# Changing a minibinder against adenylate kinase, round by round

The target was adenylate kinase from Prochlorococcus marinus.

Target sequence: MKQRLLFLGPPGAGKGTQAERLCAAHELMHLSTGDLLRTEVGAKTPLGQEAAAVMNRGELVSDELVLAIVENQLKNQNGGWLLDGFPRTLIQAKALEPLLEELKQPIEAVVLLELNDAVLIERLISRGRSDDNESVIRNRLEVYREKTAPLIDHYRQQGLLQTVEAHGSIESIAISIEKSLC

Starting binder sequence: QNFNFNFFSDNPEVQAAWLRGFMILQDVKKGKKSKKEAIKEIKEMIKDLEELEKETKDLEEADDLDKMIKELEKALKELQ

Co-folded model of the target and the binder:
Amino acid sequence: MKQRLLFLGPPGAGKGTQAERLCAAHELMHLSTGDLLRTEVGAKTPLGQEAAAVMNRGELVSDELVLAIVENQLKNQNGGWLLDGFPRTLIQAKALEPLLEELKQPIEAVVLLELNDAVLIERLISRGRSDDNESVIRNRLEVYREKTAPLIDHYRQQGLLQTVEAHGSIESIAISIEKSLC
Amino acid sequence: QNFNFNFFSDNPEVQAAWLRGFMILQDVKKGKKSKKEAIKEIKEMIKDLEELEKETKDLEEADDLDKMIKELEKALKELQ
């Protein structure tokens, strides 16, 4: 099975649940860059102190700083891993890929969890705050799909993209994901 | 008891809110800030984030804001 993975998919598609399940079943390191960042901040490492200073000014933690944290995590291990939540944009993907190539740990597969809009909208309404409505959610989803298309096309053109329908039970979707990674 | 945040956000308001919430809870733990002060500040943060969520047209940004608000709401329950 392919061992260096990226998960893509809109909020509401069940990406986190499937990522945790796959990582547990196959001993993959679940790379949540938010969790890594918080660990650095909490431990007051040099990278964590830099991040805290930037955040305290109301500024964005740079992709470079996020990548430095990911690099530290990856350079001393040989196991498989799954990236979740980063990259979200083509710019971020193009910043990440040279780092992974230098480490000789390129992405082997990108799993795109897809779910039809009607089901996504229903889930997002039920999860959101009470003043969210269908038209707001629909507009956000349309923008999401336009914004994400270049990232999806990027991985499709590399032959890395595996599209999985995220409709059904958690177990049936997990089987489909594993099948796509063989 | 844990102020946990298991996702990345490239939204500076979400990142700042996480850091501020983390520091508020640390200050309460160290006795530098009363629970009453912390509750007031966290409620103001939640209100500000809710306004940002209503204004955004970005699905991932809205999801990040909602997750941050939920973590802050958990922190409020633990302080109360």

All structures and outcomes described here were computed, not measured.

## Round 1: K29A

K29A vs. the starting design: predicted to be stronger. Neither lysine nor alanine at this helix 1 position kept in contact with the target. Elsewhere, binder L59 gained a backbone hydrogen bond with target R140, and binder E53 stopped resting against target R129, but these distant shifts did not clearly explain the gain. K29A was kept, and this design became the reference, meaning the best so far.

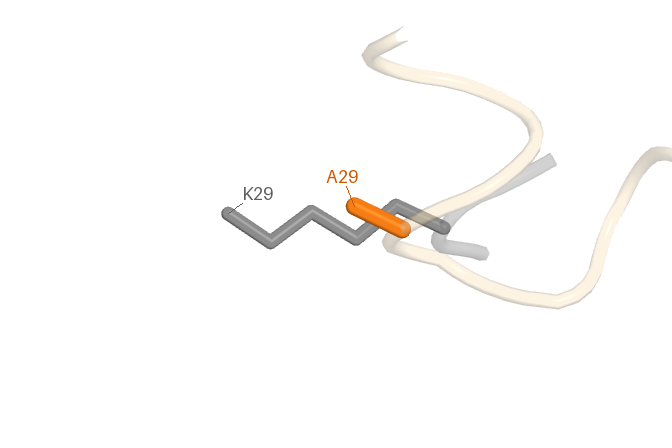
Binder K29A, old side chain in gray and new in orange, with no target residue (blue in other close-ups) near enough to draw. Dashes in these pictures mark polar contacts in a single prediction; only those that persist from model to model count as bonds in the text.

## Round 2: W18F

Within the binder, the W18F change did not appreciably alter predicted affinity. The smaller ring, in helix 1, still lay against target R38 and M55, and traded target V41 for L37. Either aromatic side chain seemed able to cover this patch. The reference stayed as it was.

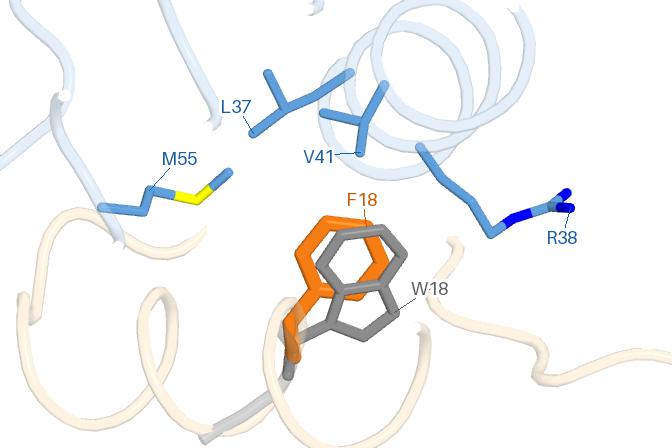
Binder W18F beside target L37, R38, V41 and M55.

## Round 3: W18F, L19Y and E53Y

Predicted binding after W18F, L19Y and E53Y improved. In helix 1, F18 retained target R38 and M55, while Y19 met target A52, M55 and N56 just as leucine had.

In helix 2, E53 had placed a negative charge near target D132. Tyrosine removed that charge, lay against target R129, D132 and R140, and hydrogen-bonded to D132 and R140. That made it a plausible source of the gain, though this round did not isolate it. All three changes entered the reference.

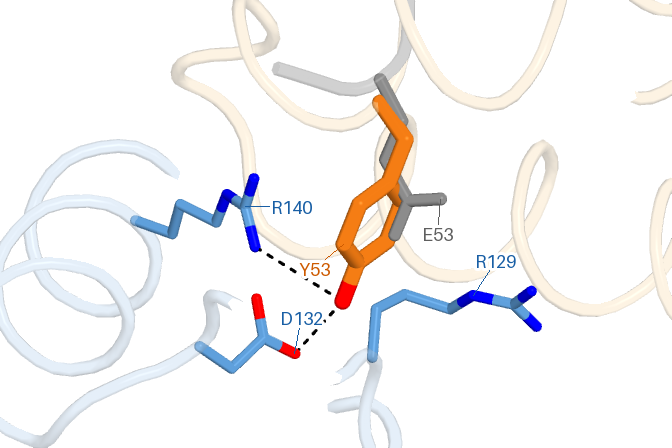
Binder E53Y among target R129, D132 and R140.

## Round 4: F5S

What F5S did to predicted binding, relative to the reference, was essentially nothing. In the binder's N-terminal loop, F5 had only grazed target G34, D35 and R38, so there was probably little packing to lose. Serine made a hydrogen bond through its backbone to target S32. The change was not kept.

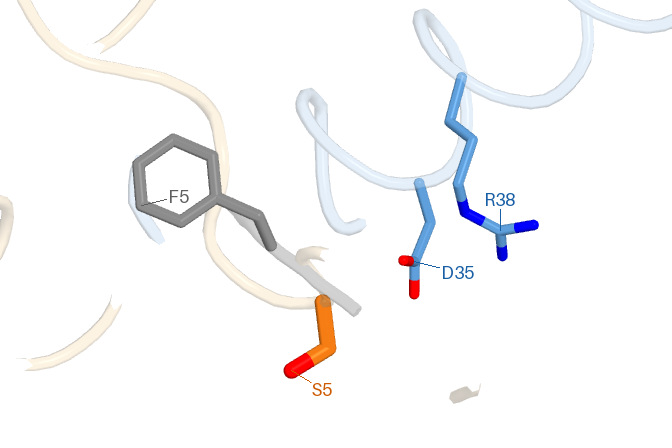
Binder F5S near target D35 and R38.

## Round 5: N11L, P12A and A16S

Per the model, N11L, P12A and A16S together probably did not alter affinity. Binder loop position 11 only brushed target L60, before and after. In helix 1, A12 preserved proline's contact with target L60 and added E59, while S16 just reached target M55 and G58. These small adjustments were not carried forward.

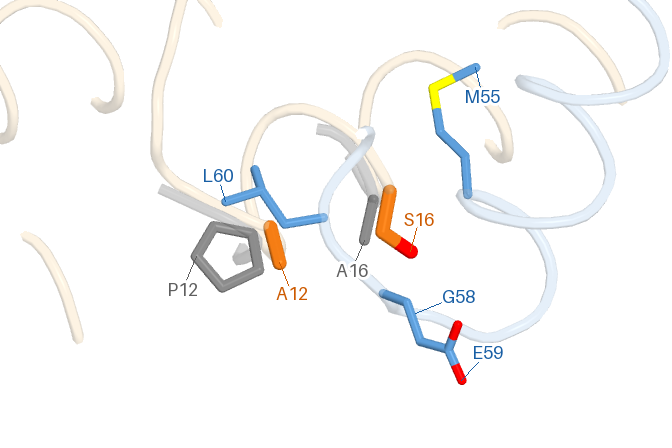
Binder P12A and A16S with target M55, G58, E59 and L60.

## Round 6: A16S

With A16S introduced alone, the computed affinity held steady. Alanine had made no lasting contact, and serine merely skimmed target M55 and G58, apparently finding no hydrogen-bond partner there for its hydroxyl. The reference was unchanged.

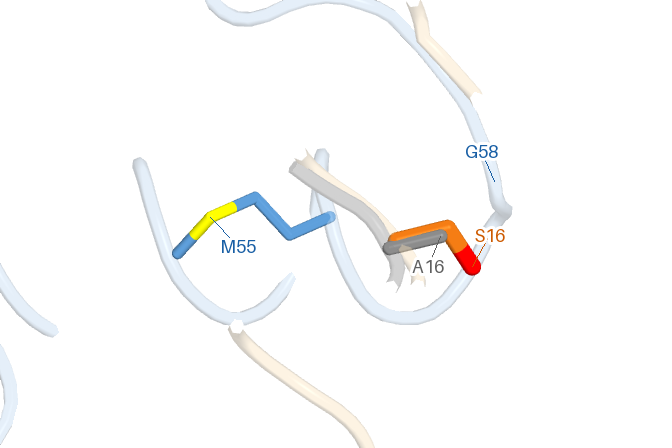
Binder A16S near target M55 and G58.

## Round 7: F7Y, P12A and I24T

F7Y, P12A and I24T vs. the reference: weaker in the prediction. Binder loop position 7 went from grazing target G34 to resting on L37, A12 kept target L60, and position 24 stayed off the interface. However, binder F18 lost its packing against target R38 and M55. Threonine favors helices poorly and might have unsettled helix 1, but no single change could be blamed. The set was dropped.

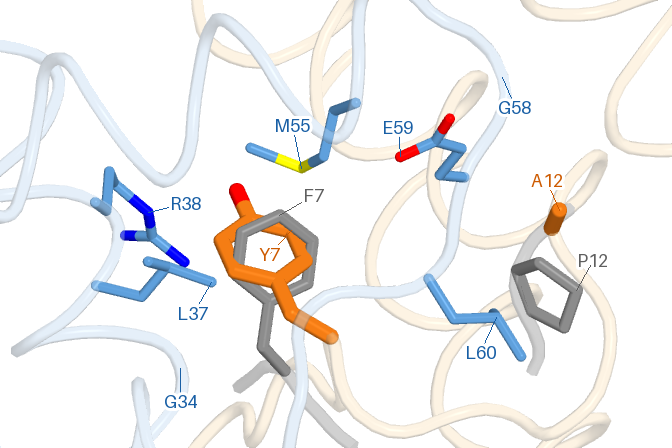
Binder F7Y and P12A with target G34, L37, R38, M55 and L60.

## Round 8: Q15F, T56W and E60I

Within the binder, Q15F, T56W and E60I greatly decreased predicted affinity. The variant could not be placed reliably on the target, so only the old contacts offered clues.

Binder Q15, in helix 1, had hydrogen-bonded to the backbone of target V61. Binder E60, in helix 3, had formed salt bridges with target R88 and K147. Nonpolar side chains could supply neither interaction, a likely cost. Loop residue T56 had bonded to target R140 through its backbone, and tryptophan's bulk may also have mattered. None was kept.

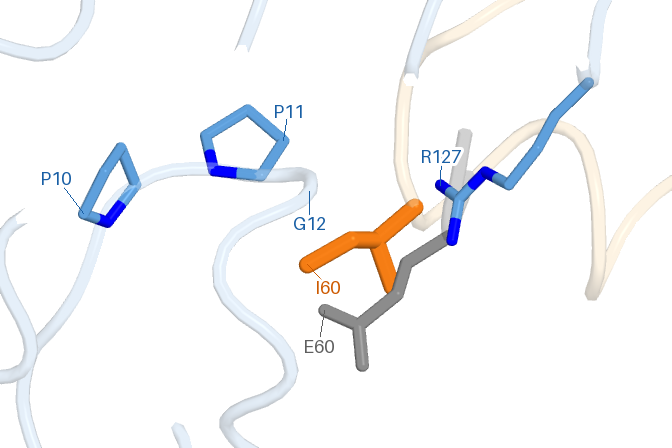
Binder E60I, with the old binder laid onto the new pose, near target P10, P11, G12 and R127.

## Round 9: T56Q

Modelled binding after T56Q remained comparable. The hydrogen bond to target R140 survived, presumably because it came from the binder's backbone and did not need threonine's side chain. The reference retained T56.

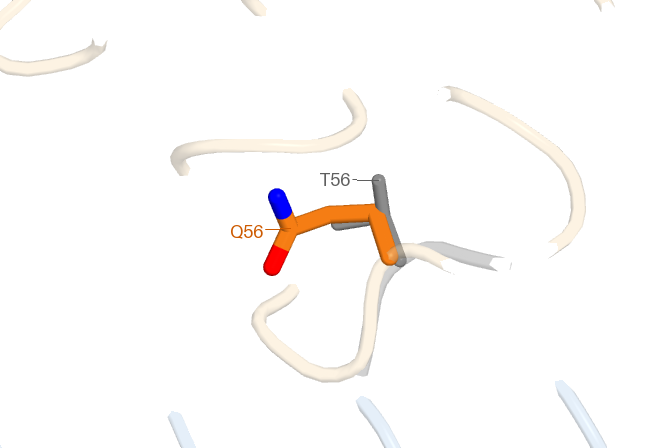
Binder T56Q, with no target residue close enough to draw.

## Round 10: P12A, A16S and K70R

What P12A, A16S and K70R did to predicted binding was improve it slightly. A12 still met target L60, and S16 lightly touched target M55 and G58. In helix 3, K70 had only skimmed target R127 and R129. Arginine hydrogen-bonded to the backbone of R127, although its charge lay near that of R129.

The other two changes had shown no benefit earlier, which pointed toward K70R, but it was not tested alone. All three joined the reference.

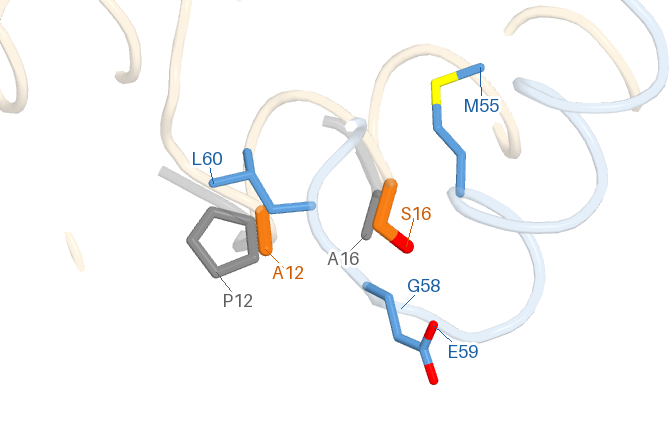
Binder P12A and A16S beside target M55, G58, E59 and L60.

## Round 11: Y53E

Per the model, Y53E probably lowered affinity. Restoring glutamate preserved the backbone hydrogen bond to target R140, but gave up the ring's packing against target R129, D132 and R140 and the side-chain hydrogen bonds. It also put a negative charge back beside D132. This single reversal supported tyrosine as a contributor in round 3, and Y53 stayed.

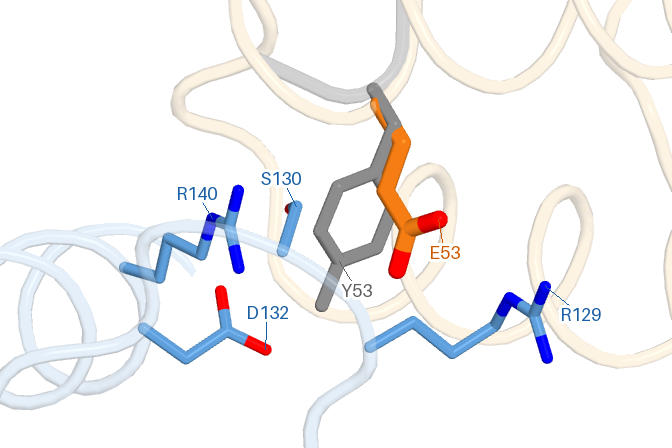
Binder Y53E among target R129, S130, D132 and R140.

## Round 12: F8N, S16I and K57V

With F8N, S16I and K57V introduced, predicted affinity fell sharply. Binder F8, in the N-terminal loop, had nestled among target T33, V66, G85, F86 and R88. Asparagine hydrogen-bonded to the backbone of G85 but no longer reached T33 or V66.

Binder I16 settled against target G58, and loop position 57 remained at the fringe of target N139, R140 and V143. Putting a small polar group in a largely nonpolar pocket was the likeliest cause, though not an isolated one. The set was discarded.

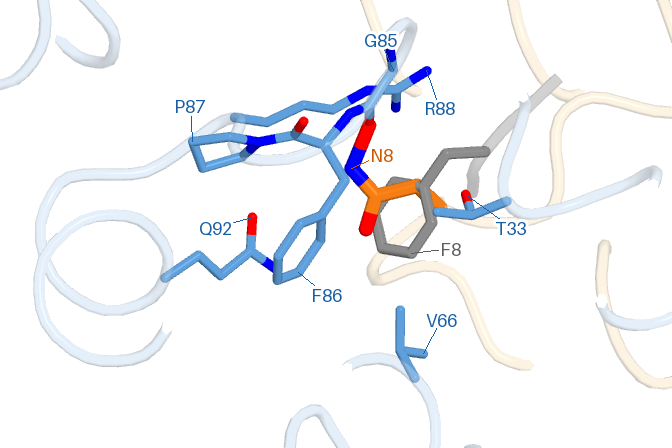
Binder F8N among target T33, V66, G85, F86, P87, R88 and Q92.

## Round 13: N2K, N6I and S9G

N2K, N6I and S9G vs. the reference: computed to be weaker. All lay in the binder's N-terminal loop. Position 2, previously out of contact, now brought positive charge near target R38. I6 lost the backbone hydrogen bond to target S32. G9, like serine, hardly met the target, but may have made the loop floppier. Any of these could have contributed, and none was kept.

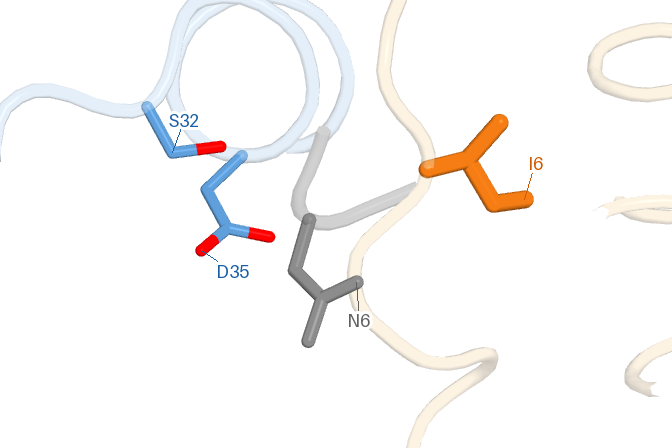
Binder N6I near target S32 and D35.

## Round 14: E61L

Within the binder, E61L left predicted affinity about the same. Unlike its helix 3 neighbor E60, this position had no persistent target contact with either side chain, so its charge appeared dispensable. The reference kept E61.

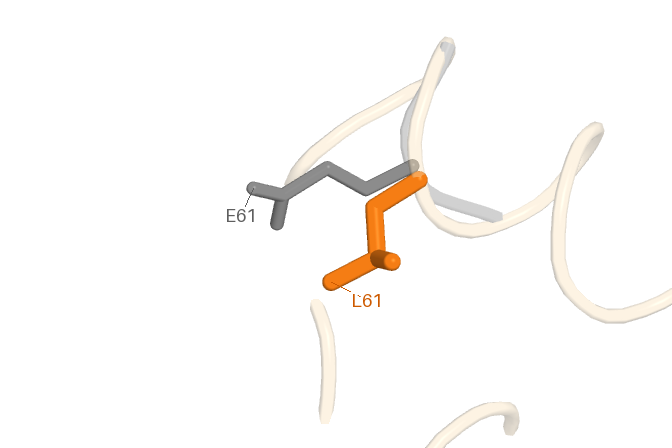
Binder E61L, with no target residue near enough to show.

## Round 15: Y19F

Predicted binding after Y19F remained comparable. Phenylalanine covered the same target residues, V41, A52, M55 and N56, suggesting that the ring did the packing and the hydroxyl added little. Y19 stayed in the reference.

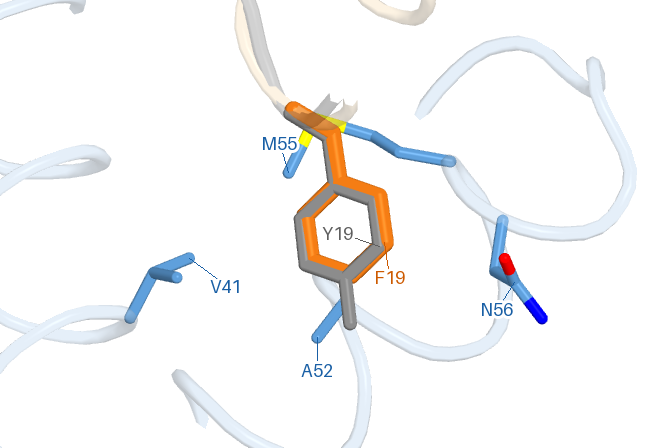
Binder Y19F against target V41, A52, M55 and N56.

## Round 16: N6M

What N6M did to modelled binding was essentially nothing. Methionine kept the backbone hydrogen bond to target S32, bonded to D35, and lay against G34, L37 and R38. Meanwhile, binder F5 lost its contacts with target G34, D35 and L37. One loop residue seemed simply to take over its neighbor's job, and the change was not adopted.

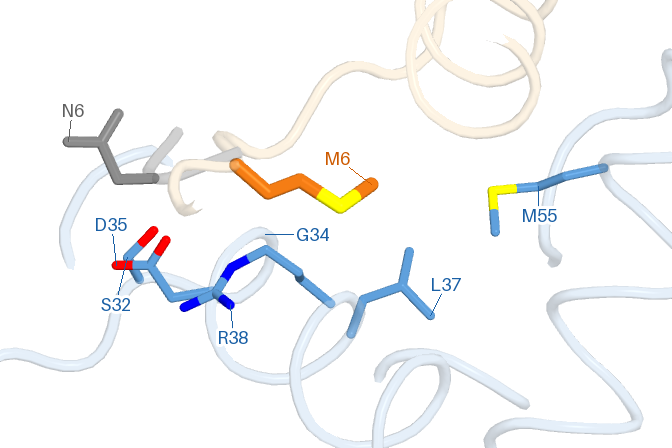
Binder N6M with target S32, G34, D35, L37, R38 and M55.

## Round 17: S9V

Per the model, S9V probably lowered affinity. Serine had only brushed target R88, whereas valine pressed against target V66 and F86, part of the pocket used by binder F8. The pose shifted, and binder F5 left target G34, D35 and L37 for target D63, I91 and Q92. The new hydrophobic contact may have pulled the loop out of a better arrangement. S9 was retained.

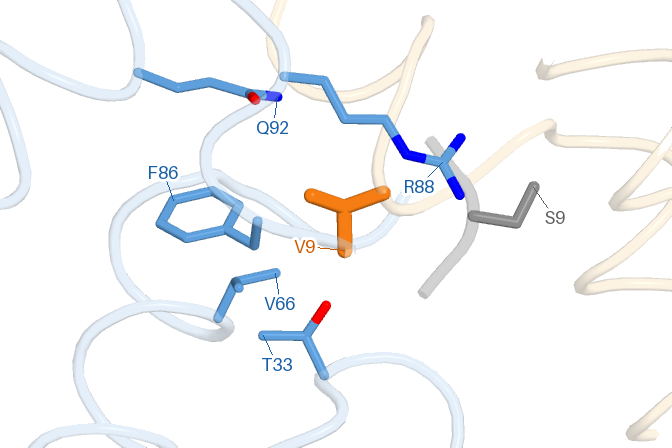
Binder S9V near target T33, V66, F86, R88 and Q92.

## Round 18: N6M, F7Y and D10Q

With N6M, F7Y and D10Q introduced, predicted affinity held steady. In the binder's loop, M6 exchanged the bond to target S32 for backbone bonds with G34 and D35. Y7 hydrogen-bonded to target D84, where phenylalanine had only grazed S32 and G34. Q10 kept the hydrogen bond to target Q92 but lost the salt bridge with R88. Gains and losses may have cancelled, and the reference stood.

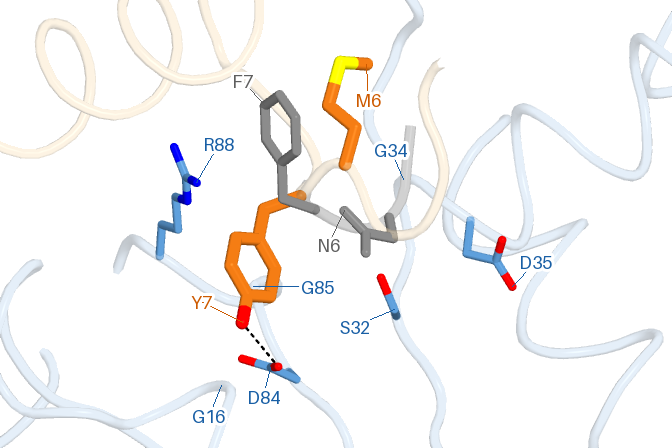
Binder F7Y and N6M with target G16, S32, G34, D35, D84, G85 and R88.

## Round 19: D58W

D58W vs. the reference: predicted to be weaker. In the loop before helix 3, aspartate had touched target V143 and formed a salt bridge with K147. Tryptophan spread across target V143, Y144 and K147, but the broader packing apparently did not repay the lost charge pairing. The change was rejected.

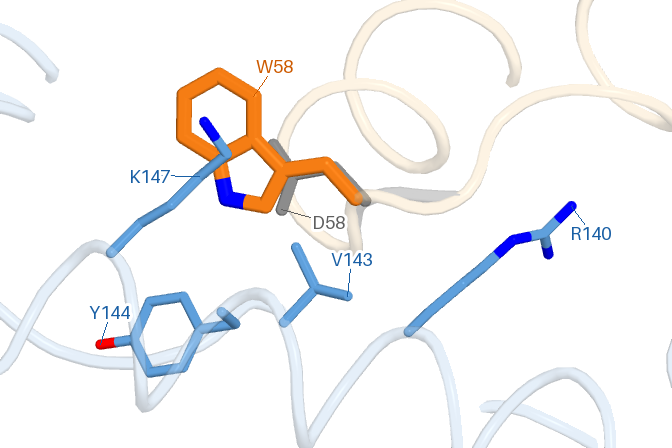
Binder D58W beside target R140, V143, Y144 and K147.

## The best design

The reference set in round 10 was the best overall and was predicted to bind far better than the start. It carried P12A, A16S, W18F, L19Y, K29A, E53Y and K70R.

Final binder sequence: QNFNFNFFSDNAEVQSAFYRGFMILQDVAKGKKSKKEAIKEIKEMIKDLEELYKETKDLEEADDLDKMIRELEKALKELQ

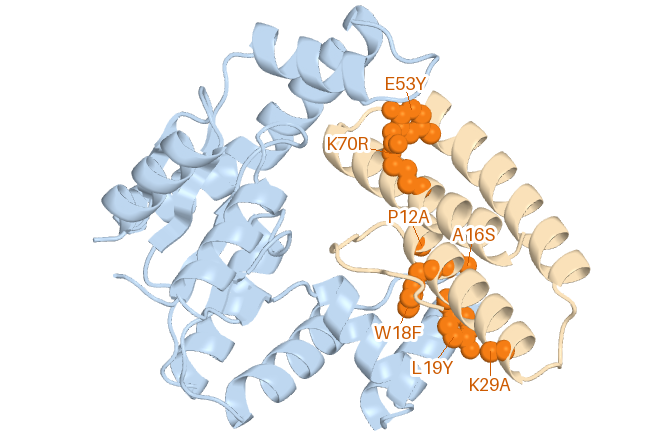
The whole final complex, with the target in pale blue, the binder in pale orange and side chains that differ from the start as orange spheres.

## What this target wants from a binder

The predictions favored aromatic side chains at particular sites. The clearest case was binder Y53, which offered a neutral ring and a hydroxyl beside target D132 and R140. Binder F8 filled the pocket around target V66 and F86, though its importance was inferred from a combined change. Binder F18, Y19 and F22 covered the target surface around R38, V41 and M55, where tryptophan at 18 or phenylalanine at 19 served about equally well.

The favored design also met the target's basic residues with acids. Binder D58 and E60 paired with target K147, binder D10, E60 and D64 with target R88, and binder E50, D66 and E73 with target R129. Binder L59 supplied nonpolar packing against target P11, L124 and L141, while binder Q15 and R70 hydrogen-bonded to the target's backbone. Most of these were never varied alone. Alanine at binder position 29 was favored for no evident interface reason.

The predictions argued against an acid at binder position 53, tryptophan in place of D58, and valine at 9. Less directly, they disfavored a small polar residue at 8 and nonpolar replacements at 15 and 60. Added hydrophobic contact brought no predicted benefit when it cost a salt bridge or displaced a neighbor that was already well placed.